Student: How does a binder grip a site made largely of greasy helical side chains, yet dotted with charges and backbone groups that need polar partners? The target is an IrrE N-terminal-like domain-containing protein from Campylobacter jejuni.

Target sequence: MIKSEEIRNSFSIETQKGAQEIATLLEKIWGLIPQSNGMAMTSEQVLNLVYPEDVTIPVDPFEIAKYFNIEINKYEDMKQKENEVLFDGRKIMINYKSSGCENTDRFTIAHGLGHVFLHFLEGYKFDFKENNVSSEDRFEIEADEFARQLLVPKY

Starting minibinder: MSESEKRRKEYIESILETADTLIEKSSNPEFKELVKELKDLIKRLASEGELNSEEALMVLSFRMIKISISYPLLERQQ

Computed backbone of the complex, before any changes:
Amino acid sequence: MIKSEEIRNSFSIETQKGAQEIATLLEKIWGLIPQSNGMAMTSEQVLNLVYPEDVTIPVDPFEIAKYFNIEINKYEDMKQKENEVLFDGRKIMINYKSSGCENTDRFTIAHGLGHVFLHFLEGYKFDFKENNVSSEDRFEIEADEFARQLLVPKY
Amino acid sequence: MSESEKRRKEYIESILETADTLIEKSSNPEFKELVKELKDLIKRLASEGELNSEEALMVLSFRMIKISISYPLLERQQ
């Protein structure tokens, strides 16, 4: 979670009071959301938000991304070696290299959504620039499990 | 306009657009009022030339996106 002092320290001295006001408002707004102590969402919670009555099977991870305004970018270029979750200042993006296989690509997108909902929304804790922690087997295992549960929900 | 100034302007626009969407879509009056207050504060500070850190604006924009993704949980409360 990004801290109030971090926001305040990032503005000029002349805006330091303004930065405190921004941080206070953000904390109040965030505090209204039921998971203000936890930022992760399970695949079940995500599906319940997107499909409030009945889940549509097969689950389409592109529809889920669209619901949350998460951009999916397909790359055919070999320069990108790994799939990634990024923030460009306007949108969260899932960039992936297409395998040529639809089912594999669907799993890849669902895995990226796992990083979004389990790891990326932790904010400062999930630092893509220092991605050493996020590349640990633990986070990849969690994203895989998220993807499996998202695409084959238990009934 | 410099690249940094252009990016700062883009972040501010994104923050304000996200705030407008949240105010429009939420049914929770306390949430709406707080987001309106935040929006007004951001607009005032921008007009005064006080939002000059690209990194801070990126962080703020990210916080707004987190809220945008998560607020449906508030709507599900009742």

Tutor: It must combine nonpolar packing with well-placed hydrogen bonds, here mainly through its second and third helices. The structures and binding effects, however plausible, are computed rather than measured.

Student: What does Ser53→Tyr do, in the loop before the binder's third helix?

Tutor: Predicted binding is essentially unchanged, so serine stays. Its hydrogen bond to the backbone of target Ser10 seems dispensable, since tyrosine merely grazes that residue and Phe11 beside it.

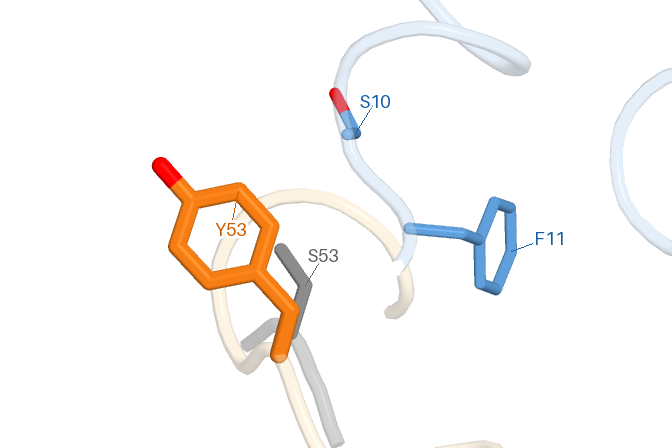
Ser53→Tyr beside target Ser10 and Phe11, with the old side chain gray, the new one orange and target residues blue. Here and below, any dashes link polar atoms that lie close in one sampled model; the text goes by what most predictions agree on, which may be fewer bonds.

Student: And Phe62→Arg + Tyr71→Phe, in the third helix?

Tutor: Predicted affinity increases, making this the best design so far. Arginine keeps phenylalanine's contacts with target Phe120 and Gly123 but loses Phe87, while position 71 gives up a faint contact with target Ile33. Elsewhere, binder Lys66 gains a salt bridge to target Glu122. Neither mutation can be credited alone.

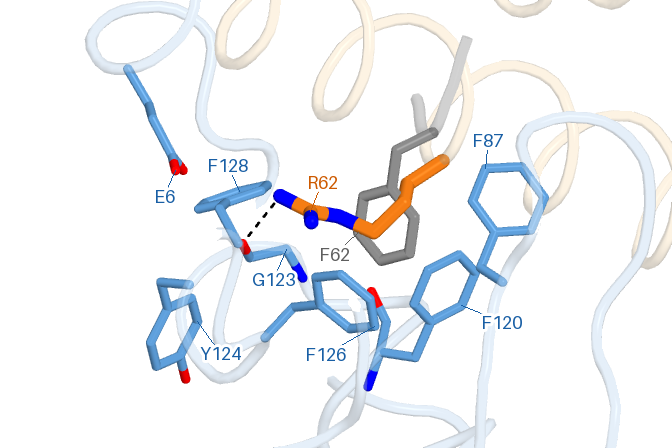
Phe62→Arg with target Phe87, Phe120 and Gly123.

Student: Building on that pair, what about Glu50→Ser in the loop?

Tutor: It is predicted to be tolerated, without gain, and is set aside. Packing against target Thr15 gives way to a hydrogen bond from the binder's backbone, perhaps an even trade.

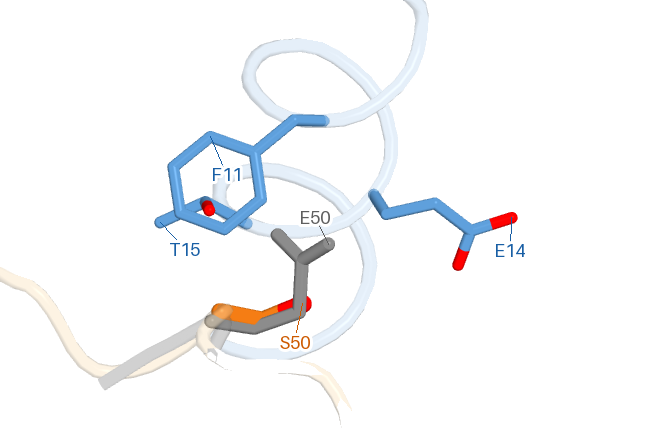
Glu50→Ser near target Phe11, Glu14 and Thr15.

Student: How does Ser14→Glu fare in the first helix?

Tutor: Predicted binding is reduced. Glutamate forms a salt bridge with target Arg90, but serine's hydrogen bond to the backbone of target Gly89 disappears. Binder Glu17 also loses its own bridge to that arginine, so the new charge may simply displace an existing partner.

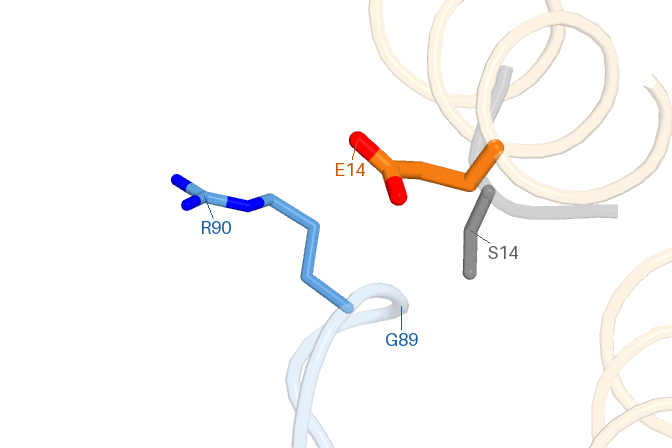
Ser14→Glu beside target Gly89 and Arg90.

Student: What about Glu37→Val + Arg62→Tyr, in the second and third helices?

Tutor: Predicted affinity hardly moves, and neither is kept. Valine rests against target Leu25 as glutamate does. Tyrosine adds packing with target Ile2, Phe87 and Phe128 and hydrogen bonds to the target backbone, but the binder's first helix loses polar contacts, possibly offsetting this.

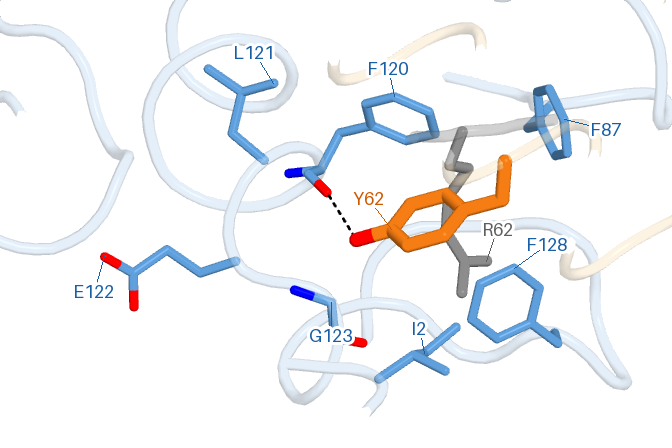
Arg62→Tyr among target Ile2, Phe87, Phe120 and Phe128.

Student: And Val35→Gln + Arg63→Tyr, in those same helices?

Tutor: This mutant is predicted to bind far more weakly. Valine packs against target Ile29, which glutamine scarcely reaches, while tyrosine retains arginine's contact with target Leu26. The whole binder also shifts. A polar amide may suit that greasy patch poorly, or the rigid ring may force the move.

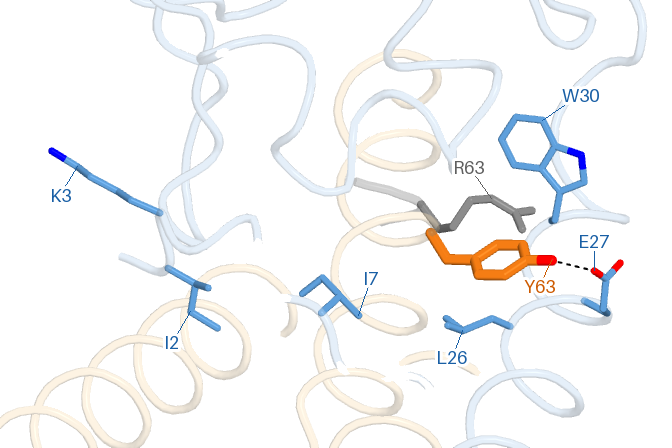
Arg63→Tyr near target Ile2, Leu26 and Trp30.

Student: What happens with Leu74→Trp + Arg76→Met, at the third helix's far end?

Tutor: Predicted affinity decreases sharply. Leucine's contact with target Pro34 goes, as do arginine's packing against target Leu49 and Pro52 and its hydrogen bonds to Tyr67 and the backbone of Asn48 and Leu49. Neither replacement holds a steady contact. Methionine's side chain cannot donate those bonds, though either mutation could be responsible.

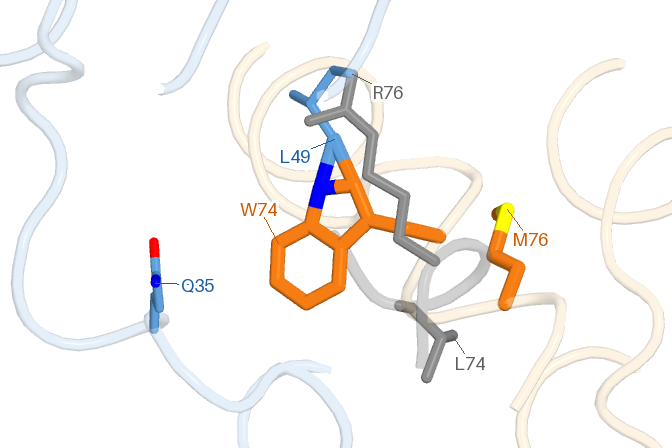
Leu74→Trp + Arg76→Met near target Gln35 and Leu49, with the old binder laid onto the new pose.

Student: What does Leu45→Thr do in the second helix?

Tutor: Predicted binding is about the same, so leucine remains. It lies against target Gly18 and Ile22, whereas the smaller threonine only brushes the latter. The contacts do not explain why that loss costs so little.

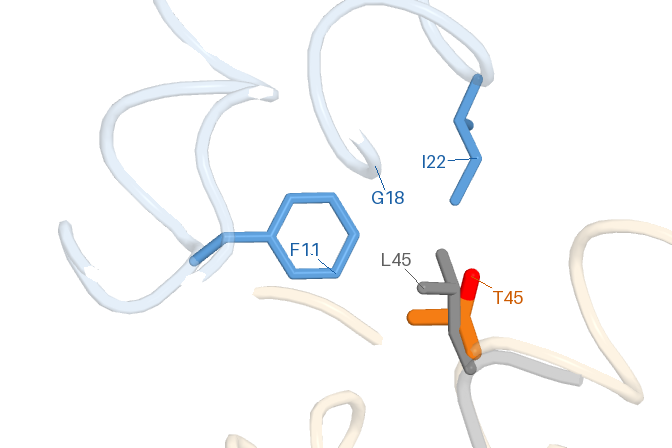
Leu45→Thr beside target Phe11, Gly18 and Ile22.

Student: And Lys66→Gln, midway along the third helix?

Tutor: The mutant is predicted to bind more tightly and becomes the best design so far. Lysine lies against target Trp30 and pairs with Glu122. Glutamine gives up that salt bridge, keeps Trp30, and both packs against target Phe120 and Leu121 and hydrogen-bonds to their backbone. A neutral amide probably suits this spot because it supplies polar partners without placing a charge among hydrophobic side chains.

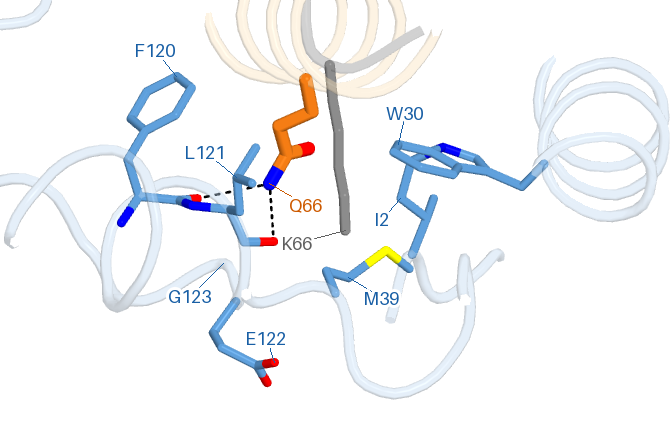
Lys66→Gln among target Trp30, Phe120, Leu121 and Glu122.

Student: With Gln66 carried forward, what about Thr21→Ile in the first helix?

Tutor: Predicted binding is effectively unchanged, and threonine stays. Neither side chain makes lasting contact with the target, which probably explains the indifference.

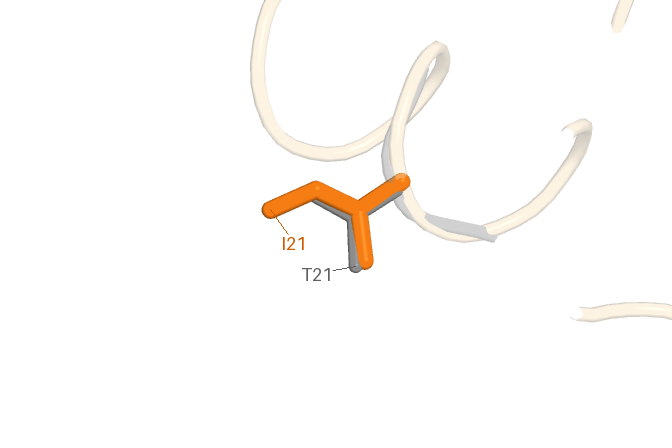
Thr21→Ile, with no target residue close enough to draw.

Student: How about Ser68→Val + Ser70→Leu in the third helix?

Tutor: The pair is predicted to be damaging. Valine reaches target Phe87 from a previously unengaged position, while position 70 keeps target Trp30 but trades Ile33 for Leu121. Contacts around target Gly89 and Arg90 also rearrange, so the added bulk may disturb the fit.

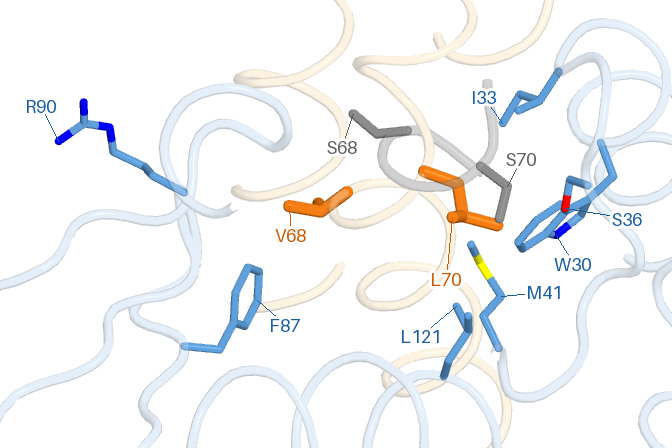
Ser68→Val + Ser70→Leu with target Trp30, Ile33, Phe87 and Leu121.

Student: And Val35→Ile + Ile65→Val?

Tutor: These are predicted to be tolerated, but are not adopted. Position 35 still meets target Ile29, and position 65 still meets target Phe87, Ile92 and Phe120. Both remain branched and nonpolar, which may matter more than exact size.

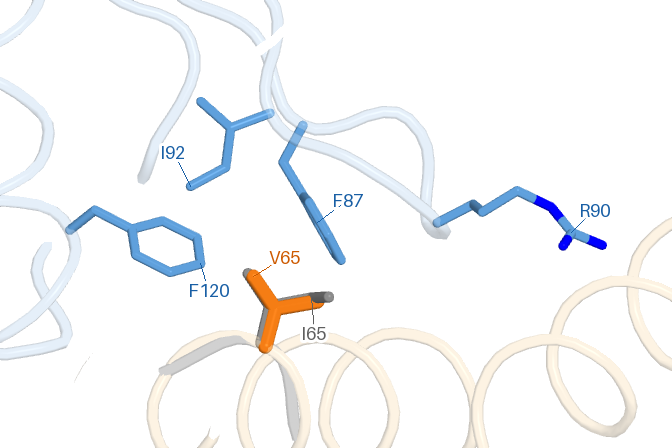
Ile65→Val beside target Phe87, Ile92 and Phe120.

Student: What does Ser70→Leu do alone?

Tutor: It scores below the best design so far. Leucine keeps serine's contacts with target Trp30 and Ile33 and adds Met41 and Leu121, but binder Leu73 loses its hold on that methionine. Both mutants carrying Leu70 fare worse, suggesting that a small residue fits better here.

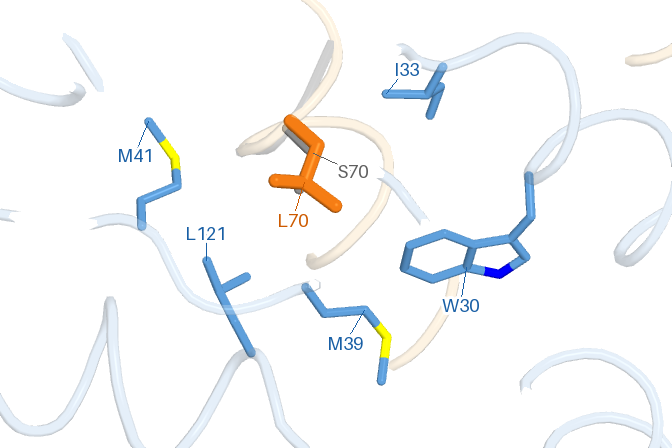
Ser70→Leu among target Trp30, Ile33, Met41 and Leu121.

Student: What about Asn28→His + Ala56→Gly, in a loop and the third helix?

Tutor: Predicted affinity stays level, so neither is retained. Histidine settles against target Leu32, which asparagine only skims, while glycine loses most of alanine's contact with target Ser10 and Phe11. The effects may cancel, or both may be small.

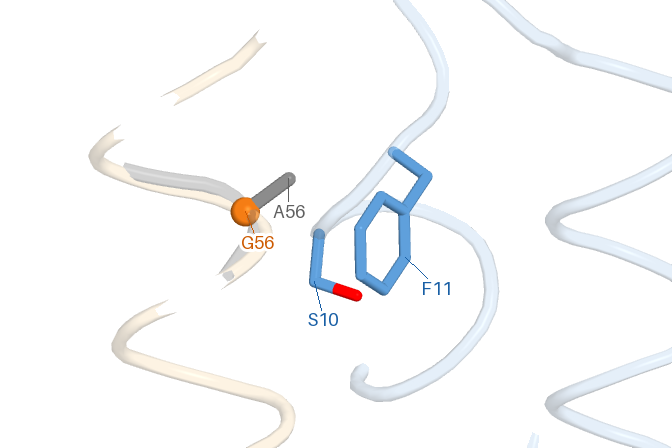
Ala56→Gly beside target Ser10 and Phe11.

Student: And Ser61→Ala + Arg63→Glu in the third helix?

Tutor: Predicted binding is much the same, and the pair is left out. Alanine cannot make serine's hydrogen bond to the backbone of target Gly89. Glutamate loses arginine's contact with target Ile2, keeps Leu26 and hydrogen-bonds to Trp30. New salt bridges from binder Glu13 and Glu17 to target Arg90 may compensate.

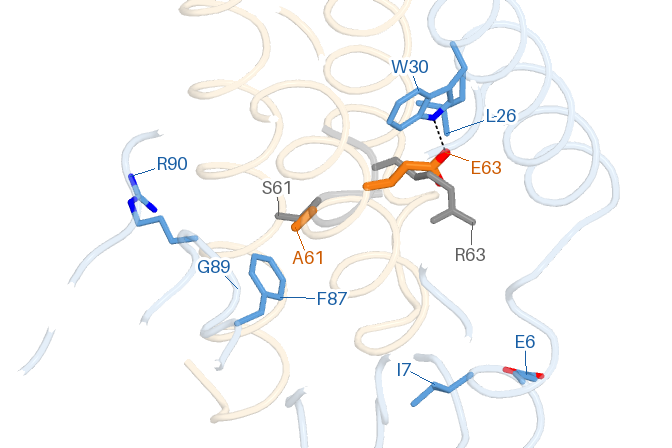
Ser61→Ala + Arg63→Glu with target Leu26, Trp30, Phe87 and Gly89.

Student: What does the reversal Arg62→Phe do?

Tutor: It leaves predicted affinity about unchanged, so arginine stays. Phenylalanine gives up hydrogen bonds to the backbone of target Phe120 and Tyr124 but adds packing against Phe126 and Phe128. This cautions against crediting Arg62 alone for the earlier gain, although the binder now also carries Gln66.

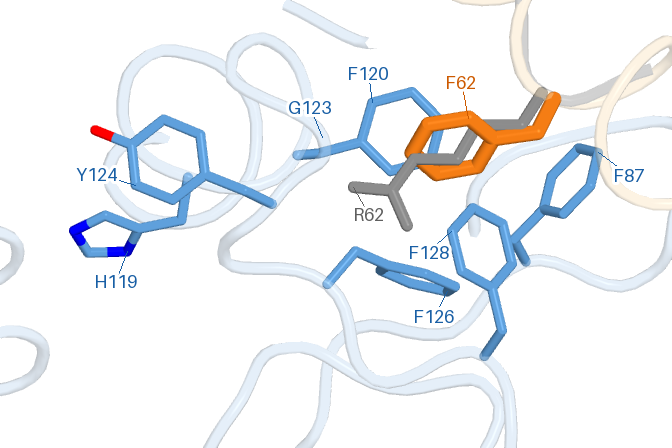
Arg62→Phe among target Phe120, Tyr124, Phe126 and Phe128.

Student: Which design is best overall?

Tutor: The one carrying Phe62→Arg + Lys66→Gln + Tyr71→Phe. It scores far above the start, and its interface is predicted with confidence.

Final sequence: MSESEKRRKEYIESILETADTLIEKSSNPEFKELVKELKDLIKRLASEGELNSEEALMVLSRRMIQISISFPLLERQQ

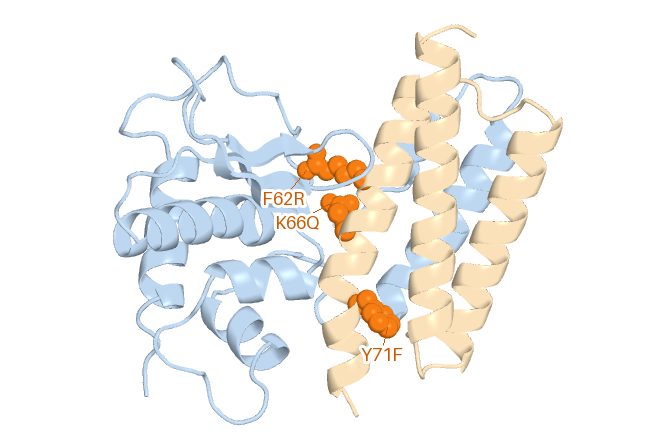
The final complex, with the target pale blue, the binder pale orange and the side chains that differ from the start as orange spheres.

Student: So what does this target want from a binder?

Tutor: The predictions favor a broad nonpolar face with polar groups that reach the target's backbone. Binder Phe31, Leu34, Val35, Leu38 and Leu41 cover the target helix bearing Ile22 and Ile29. Binder Ile65 and Ile69 meet the aromatic patch around target Phe120, and binder Leu73 meets target Ile33, Met41 and Leu49.

The clearest single preference is for glutamine over lysine at binder position 66. Position 62 accepts arginine or an aromatic ring, while position 70 favors serine over leucine. Evidence from paired mutations, which is less certain, supports a branched nonpolar residue at 35 and keeping Leu74 and Arg76.

On the binder, the predictions argue against glutamate at 14, leucine at 70, and especially the pairs Gln35 with Tyr63 and Trp74 with Met76. They give little reason to add a contact that displaces one already in place.